# Antibody mutations against 5-carboxymethyl-2-hydroxymuconate isomerase

Target, 5-carboxymethyl-2-hydroxymuconate isomerase from Gammaproteobacteria: MPHFIIEYSEMIATEVQIPALLDAVHAAALSSELFPESHIKTRVIPVKFYRVGGGGHSFIHAQLRMKFGRSDAQKRALSHSVLAAIKNQRWPADVVTVEVVDMDVASYAKYIL

Starting antibody Fv, numbered sequentially along its heavy (H:) and light (L:) chains, with target residues left unprefixed: VH: QVQLVQSGAEVKKPGSSVKVSCKASGGSLSKFWLSWVRQAPGQGLEWMGWINSFPGTTNYAQKFQGRVIITADESSNTAYMELNSLKSEDTAVYYCAKGATFRGPSGSTLYTLALDIWGQGTMVTVSS VL: DIVLTQTPLSLPVSLGDQASISCRSSQSVVVYGGKAYLHWYLQKPGQSPKLLIYKASNRASGVPDRFSGSGSGTDFTLKISRVEAEDLGVYFCSQESYNGGITFGAGTKLELK

In silico complex, binder last:
Amino acid sequence: MPHFIIEYSEMIATEVQIPALLDAVHAAALSSELFPESHIKTRVIPVKFYRVGGGGHSFIHAQLRMKFGRSDAQKRALSHSVLAAIKNQRWPADVVTVEVVDMDVASYAKYIL
Amino acid sequence: QVQLVQSGAEVKKPGSSVKVSCKASGGSLSKFWLSWVRQAPGQGLEWMGWINSFPGTTNYAQKFQGRVIITADESSNTAYMELNSLKSEDTAVYYCAKGATFRGPSGSTLYTLALDIWGQGTMVTVSS
Amino acid sequence: DIVLTQTPLSLPVSLGDQASISCRSSQSVVVYGGKAYLHWYLQKPGQSPKLLIYKASNRASGVPDRFSGSGSGTDFTLKISRVEAEDLGVYFCSQESYNGGITFGAGTKLELK
């Protein structure tokens, strides 16, 4: 149900370092107690083509997509917690951003095998 | 297609410094991790550190922390390794080497420290 | 730090023999996407090292299929199915770790009896 999508400038880390980024976001989301762990889907995507401002800068961006219904206070606490978890790892990214995105409940479809 | 060509052999006195260059061709230094590795005569390989010239980060092996400085000049496509306070134990061949890259999703690049391209090596001799 | 122990340190062979070289890690080698980040190099006399195997089992470009790598966790093996004269030299294993560093094994010298 919740989907945590982390995009990063591809040159900030080697392949072996990237699982730490994934794990930090996943752990912060789990610590929020907003989601059963079995529902959380976290992934990390390297980005080759990007521009931050006028150029020459790198980024990490996390989209925390969830079903509508959490309060603004819950969403703010979650985004600040995830941001802190990423910052504490000291990635060489010029900007780190986190957003919470409410998904449309009525159109969400799921199949579990 | 990337090639790495290093500066020539050096003879140094104890207590001095050496700066070895590594010029890349066939690709930009900004597109891969570059490591420095040394090998004392008859001995194995010893990793000293790497530079990622975009975003401009370095990482040094603990043994060399405080004595090694790795830099890059993007305009000349050349990396440098400077080793300070030389001792006779620093007599070795010094190599620069490129980390292998792989194609990731949506045309992205995945980076590793599998050293797929090596310079020819630079002999540094430290003697009285 | 992770220590890689290679055995044997010297491996005398006849041309045409099968050769097997072991690399044992003091800790589990990092795994991502089902692949361990352990690599193998050959250094021929008077030459720079050359990458043979990356991520435990993948042959680098131009490496003959008589070379194979296997293993997981702490135990890794490089095999040469039929040793040729051009295979003589020193073989090194290496690993890359979460801290972004590299360590090498001490080397195994493959030499004629």
């Amino acid at each position: 149900m919740p989907h945590f999508i982390i995009e990063y400038s591809e040159m900030i880390a080697t392949e072996v370092q990237i699982p730490a980024l994934l794990d930090a976001v996943h752990a912060a989301a789990l610590s929020s107690e907003l989601f059963p762990e079995s529902h959380i889907k976290t992934r990390v995507i390297p980005v080759k083509f990007y521009r931050v401002g006028g150029g020459g800068h790198s980024f990490i961006h996390a989209q925390l997509r969830m079903k509508f219904g959490r309060s603004d206070a819950q969403k703010r606490a979650l985004s600040h917690s995830v941001l802190a978890a990423i910052k504490n790892q000291r990635w060489p990214a010029d900007v780190v951003t986190v957003e919470v995105v409410d998904m449309d409940v009525a159109s969400y479809a799921k199949y579990i095998l | 297609q990337v090639q790495l060509v290093q500066s020539g052999a050096e003879v140094k006195k104890p207590g001095s410094s050496v700066k070895v260059s590594c010029k890349a061709s066939g690709g930009s230094l900004s597109k891969f991790w570059l490591s420095w590795v040394r090998q004392a005569p008859g001995q194995g390989l010893e990793w000293m550190g790497w530079i990622n010239s975009f975003p401009g980060t370095t990482n040094y092996a603990q043994k060399f922390q405080g004595r090694v400085i790795i830099t890059a000049d993007e305009s000349s496509n050349t990396a440098y390794m400077e080793l300070n306070s030389l001792k006779s134990e620093d007599t070795a061949v010094y190599y620069c080497a490129k980390g292998a890259t792989f194609r990731g999703p949506s045309g992205s690049t995945l980076y590793t420290l599998a050293l797929d391209i090596w310079g020819q090596g630079t002999m540094v001799t430290v003697s009285s | 730090d992770i220590v890689l122990t290679q055995t044997p340190l010297s491996l005398p062979v006849s041309l045409g023999d099968q050769a097997s070289i072991s690399c044992r890690s003091s800790q589990s080698v990092v795994v991502y996407g089902g692949k361990a980040y352990l690599h193998w190099y050959l250094q021929k006399p008077g030459q720079s090292p050359k990458l043979l195997i990356y991520k435990a089992s993948n042959r680098a470009s131009g490496v003959p299929d008589r070379f194979s790598g296997s293993g997981s966790g702490t135990d890794f093996t490089l095999k040469i199915s039929r040793v040729e004269a051009e295979d003589l030299g020193v073989y090194f294993c290496s690993q890359e770790s979460y801290n972004g560093g590299i360590t090498f094994g001490a080397g195994t010298k493959l030499e004629l009896k």

All structures and binding effects here are computed estimates that would need confirming by experiment.

## The H1, H2 and L1 loops

In the first trial, putting H:P55A + L:Y37F into the starting binder raised predicted affinity. In CDR-H2, alanine rested on P92 as proline had. In CDR-L1, removing the hydroxyl cost a hydrogen bond to E15, but the ring still lay against E15 and now met the nonpolar V16. Neither mutation could be credited alone, and the pair became the template, the design on which further trials were built.

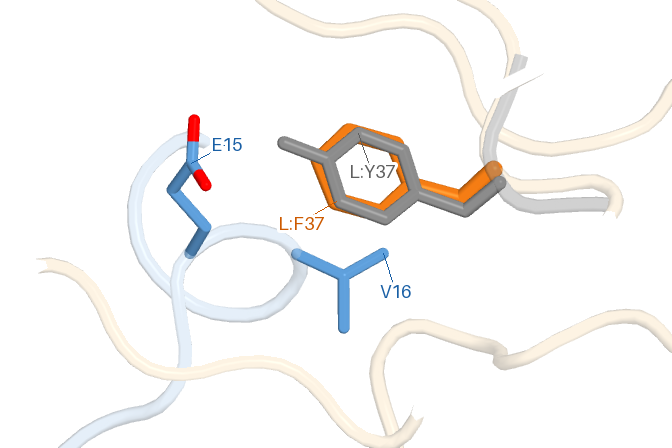
L:Y37F near E15 and V16, with the old side chain gray, the new one orange and target residues blue. Only one of the repeated predictions is pictured each time, with dashes for its possible hydrogen bonds; the text goes by what most predictions agree on, which may be fewer bonds.

The predicted effect of H:W33Y was weaker target engagement than the template's. This CDR-H1 tryptophan spanned M11, I12, A13 and T14, whereas tyrosine reached only T14. A single ring seemed too small to cover that stretch, and tryptophan stayed.

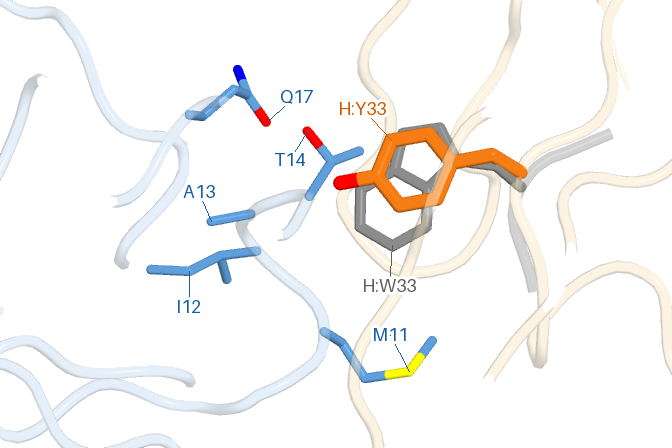
H:W33Y beside M11, I12, A13, T14 and Q17.

H:T57H left modelled binding about as it was. Histidine leaned on P92 just as the CDR-H2 threonine had, and nearby H:F54 picked up the target's H57. The larger side chain appeared to fit without adding much, so it was not kept.

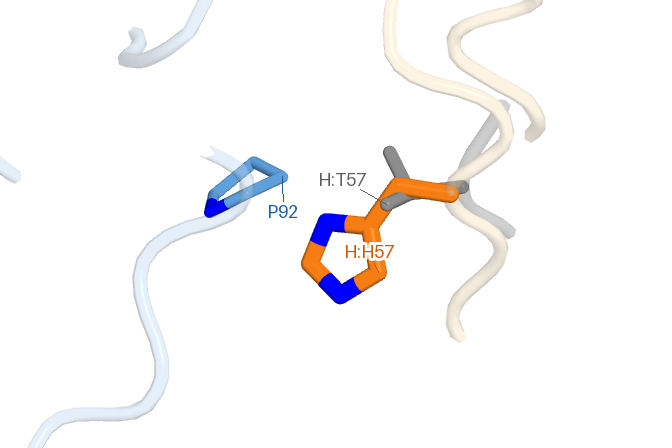
H:T57H next to P92.

## The H3 and L3 loops

Under H:G107K, predicted affinity held steady. Glycine at this CDR-H3 position only grazed K48, and so did lysine. The added positive charge probably stayed too peripheral to matter, and the template was unchanged.

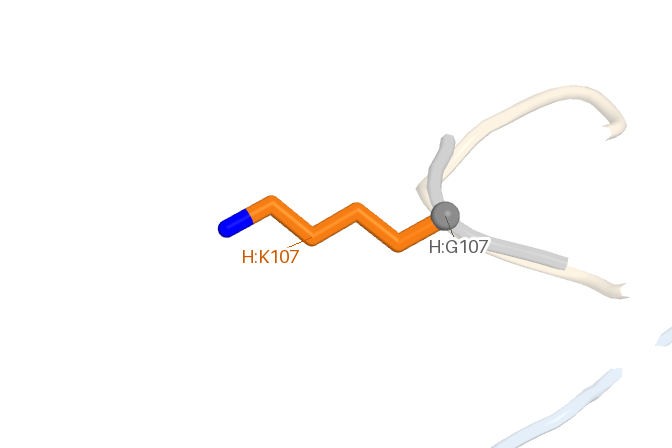
H:G107K, with no target residue close enough to draw.

H:S30L + L:Y98F was predicted to roughly preserve the template's affinity. Serine and leucine alike only brushed M11 from CDR-H1. In CDR-L3, tyrosine had rested on P19, while phenylalanine skimmed V16, Q17 and A20. Neither greasier side chain found a snug site, and neither was retained.

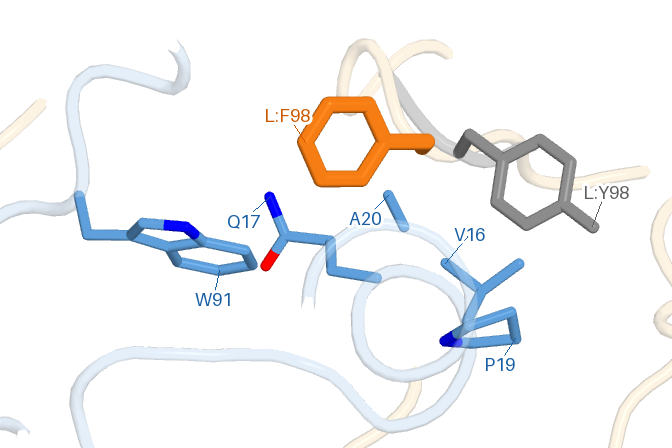
L:Y98F among V16, Q17, P19, A20 and W91.

When H:G107W + H:L110H went into CDR-H3, predicted affinity fell, and the pair was dropped. Tryptophan reached F49, and histidine kept leucine's contact with E15 while adding a hydrogen bond to it. These gains do not explain the decline. Losing glycine's flexibility to a bulky ring, or partly burying a polar group, may have cost more than they returned.

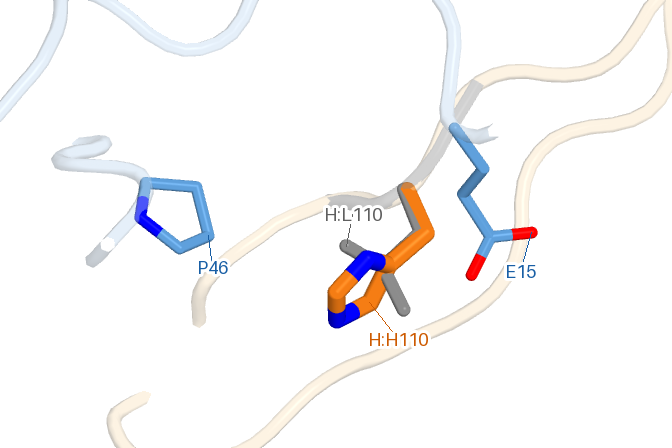
H:L110H near E15 and P46.

The computed effect of H:Y111H was improved engagement, making this the new template. The CDR-H3 tyrosine had hydrogen-bonded to E10 and lain against E10 and M11. Histidine gave up E10, touched M11 and T14, and kept the backbone-to-backbone hydrogen bond with E15. Meanwhile H:F54 gained the target's H57 and H:L110 gained P46, though L:Y32 lost E15. The smaller ring may have let the surrounding loops settle better.

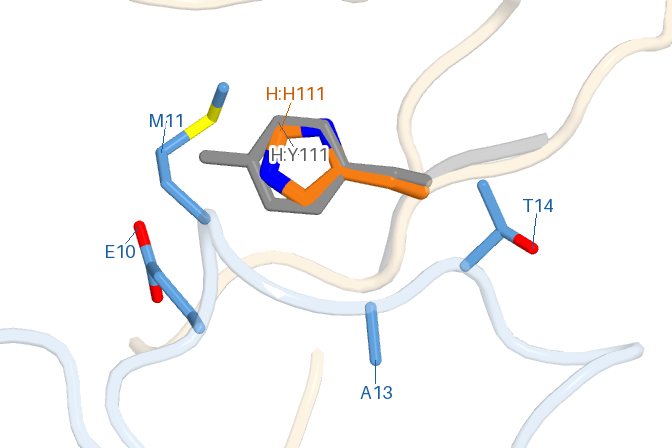
H:Y111H among E10, M11, A13 and T14.

What H:T112V + L:Y98R did to modelled binding was weaken it. Both original residues had been marginal contacts. Valine now pressed on E15, and arginine lay along V16 and P19 and formed a salt bridge with D23, while H:F54 lost the target's H57. Exposed salt bridges often return little because water competes for both charges, but the cause of the decline was unclear. Neither mutation was kept.

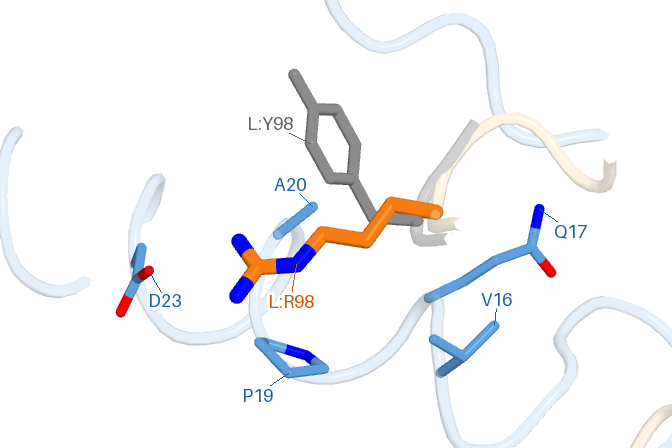
L:Y98R with V16, Q17, P19, A20 and D23.

## The surface around M11, E15 and P46

Under H:W33Y + H:T57H, predicted affinity went down, and the template stood. Tyrosine touched M11 and T14 and hydrogen-bonded to the M11 backbone, but missed tryptophan's contacts with I12 and A13. Histidine stayed on P92, and H:F54 lost S58. Given the earlier single mutations, H:W33Y was the likelier cause, suggesting that a hydrogen bond could not replace broad coverage.

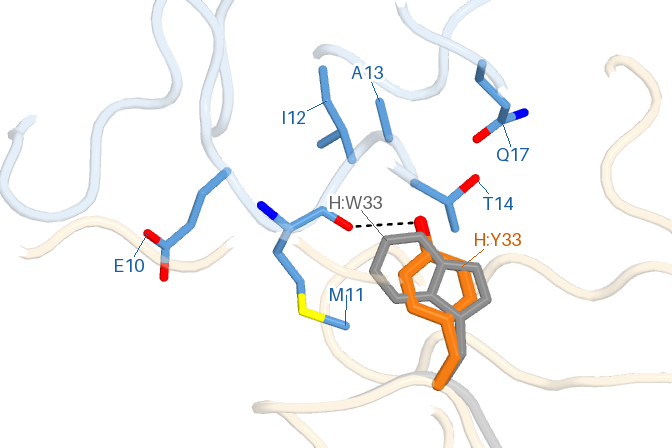
H:W33Y with the target stretch from E10 to T14, and Q17.

H:N52L + H:L110K was predicted to reduce affinity sharply against the template, and was discarded. The CDR-H2 asparagine had hydrogen-bonded to the M11 backbone, which a leucine side chain cannot do. Lysine put a charge where leucine had nestled against E15 and P46. Either could have been disruptive, but the complex could not be modelled reliably, so the new contacts were unknown.

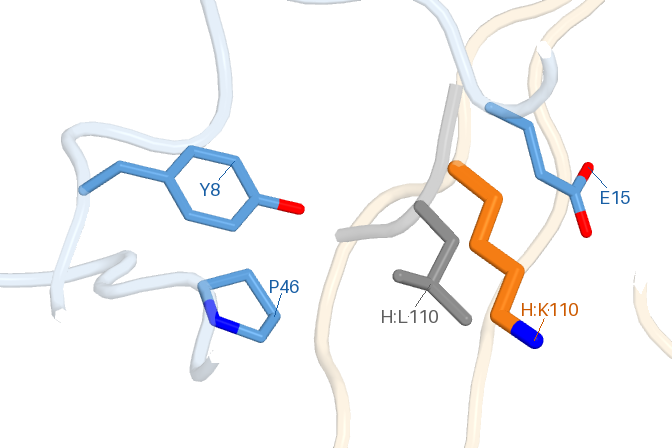
H:L110K with Y8, E15 and P46.

Putting tyrosine back with L:F37Y left predicted affinity about level, and phenylalanine stayed. The hydrogen bond to E15 returned, and the ring still touched E15 and V16. The hydroxyl therefore seemed optional. This hinted that H:P55A had mattered more in the first trial, although the template had changed since then.

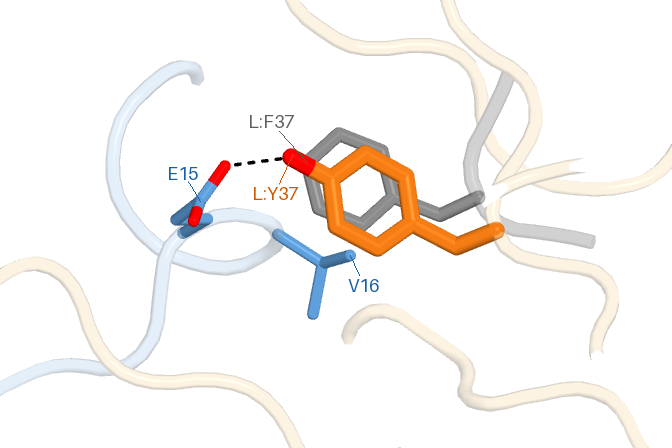
L:F37Y next to E15 and V16.

The predicted effect of H:L110F was engagement comparable to the template's. Phenylalanine kept E15 and P46 and added I18, while H:H111 gained a hydrogen bond to E10. However, H:T109 lost its backbone hydrogen bond to E10, H:P105 left P46, and H:T57 left P92. Gains and losses may have cancelled, and leucine remained.

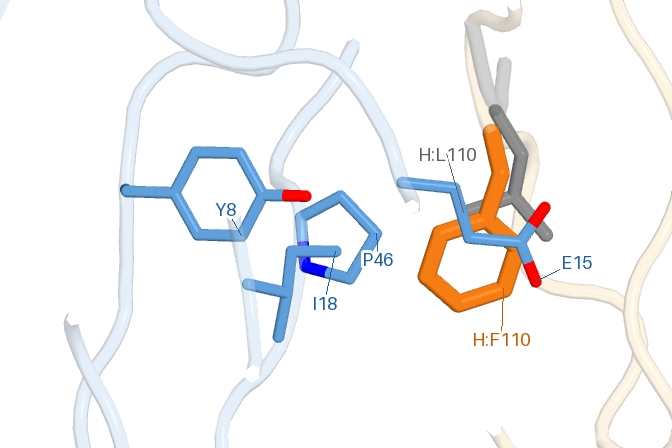
H:L110F among Y8, E15, I18 and P46.

What H:P105W did to computed binding was weaken it, so it was set aside. The CDR-H3 proline had sat on P46, whereas tryptophan found no lasting contact with the target. H:L110 also lost P46, and H:F54 lost the target's H57. Proline's compact, rigid ring probably helped shape the loop against this surface.

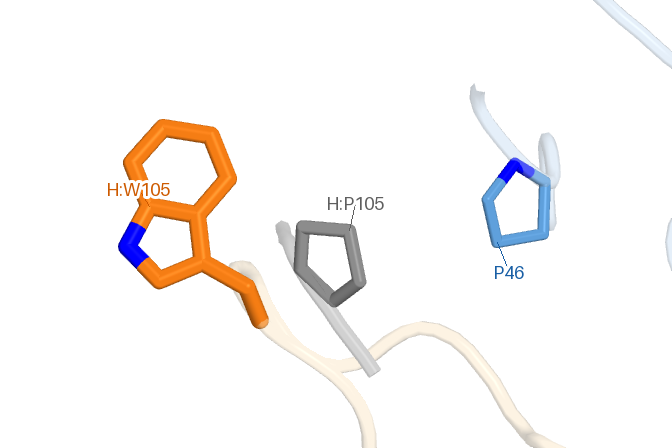
H:P105W and P46.

## Heavy-chain contacts and the light-chain edge

Under H:F54I, predicted affinity dropped steeply, and phenylalanine was retained. Its ring had reached from CDR-H2 to the target's M11, H57 and S58, while isoleucine touched only M11. Both side chains are hydrophobic, so the ring's reach and flat shape were probably what counted.

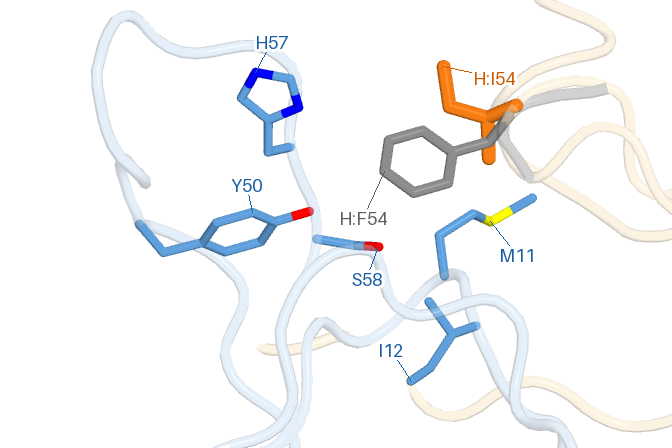
H:F54I among the target's M11, I12, Y50, H57 and S58.

H:T109S was predicted to keep affinity near the template's, and was not adopted. The backbone hydrogen bond from this CDR-H3 position to E10 survived, while the side-chain hydrogen bond moved from E10 to K48. Either small hydroxyl residue seemed adequate, since it could find a partner in either charged neighbor.

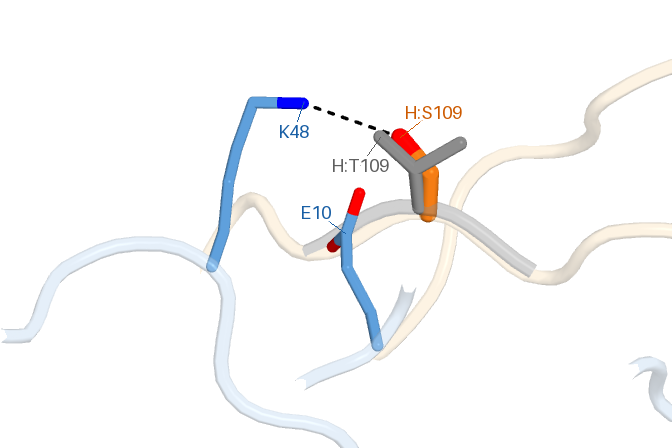
H:T109S near E10 and K48.

When L:Y32S went into the binder, predicted affinity rose, and it became the template. The CDR-L1 tyrosine had lain against I18, P19 and L22, whereas serine only brushed P19 and D23. Lost packing does not itself explain a gain. In the resulting model, however, L:V31 met P19 and L:K35 formed a salt bridge with E15, so removing the ring may have let the loop sit better.

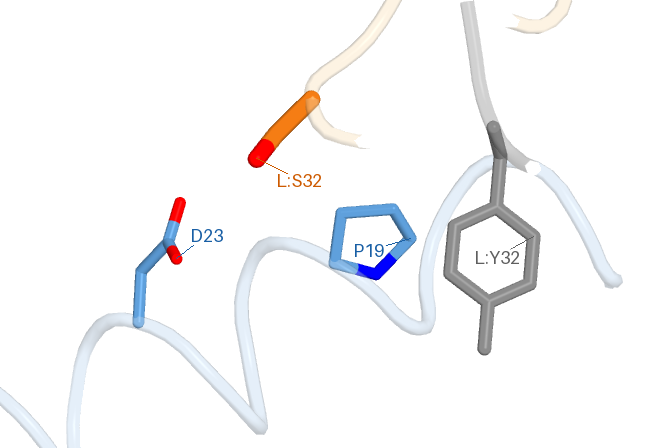
L:Y32S near P19 and D23, with the old binder laid onto the new pose.

H:L115F had little predicted effect on target engagement and was not kept. Neither leucine nor phenylalanine at this CDR-H3 position touched the target consistently, which probably explains why the swap mattered so little.

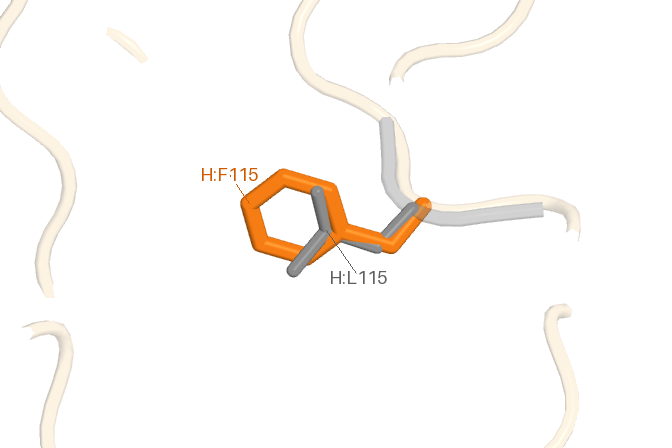
H:L115F, with no target residue near enough to be shown.

## The whole interface

The best design carried H:P55A + H:Y111H + L:Y32S + L:Y37F. It was predicted to bind far better than the starting antibody, with a confidently modelled interface.

Final sequence: VH: QVQLVQSGAEVKKPGSSVKVSCKASGGSLSKFWLSWVRQAPGQGLEWMGWINSFAGTTNYAQKFQGRVIITADESSNTAYMELNSLKSEDTAVYYCAKGATFRGPSGSTLHTLALDIWGQGTMVTVSS VL: DIVLTQTPLSLPVSLGDQASISCRSSQSVVVSGGKAFLHWYLQKPGQSPKLLIYKASNRASGVPDRFSGSGSGTDFTLKISRVEAEDLGVYFCSQESYNGGITFGAGTKLELK

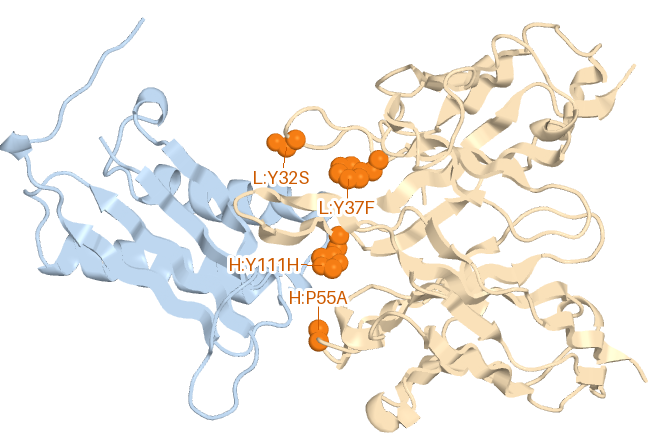
The final complex, with the target pale blue, the binder pale orange and side chains that differ from the start as orange spheres.

The predictions favor a binder that covers the target from E10 to V16. The clearest preferences were for aromatic side chains: tryptophan at H:33 across M11 to T14, and phenylalanine at H:54 against M11 and the target's H57 and S58. Proline at H:105 suited P46. Main-chain hydrogen bonds ran from H:109 to E10 and from H:111 to E15, with serine or threonine acceptable at the former and histidine favored over tyrosine at the latter.

Around E15, the final model placed L:K35 and L:K55 in salt bridges, though neither was varied. Leucine or phenylalanine served at H:110, and phenylalanine or tyrosine at L:37. Toward the edges, the favored design had small residues, with serine at L:32 and alanine at H:55, although the alanine was never tested alone.

The predictions argue against shrinking H:W33 or H:F54 and against a bulky replacement for H:P105. Less certainly, because these mutations came in pairs, they discourage a polar or charged residue at H:110 and giving up the hydrogen bond from H:N52 to the M11 backbone. An added hydrogen bond or salt bridge was no guarantee of better predicted binding on this surface.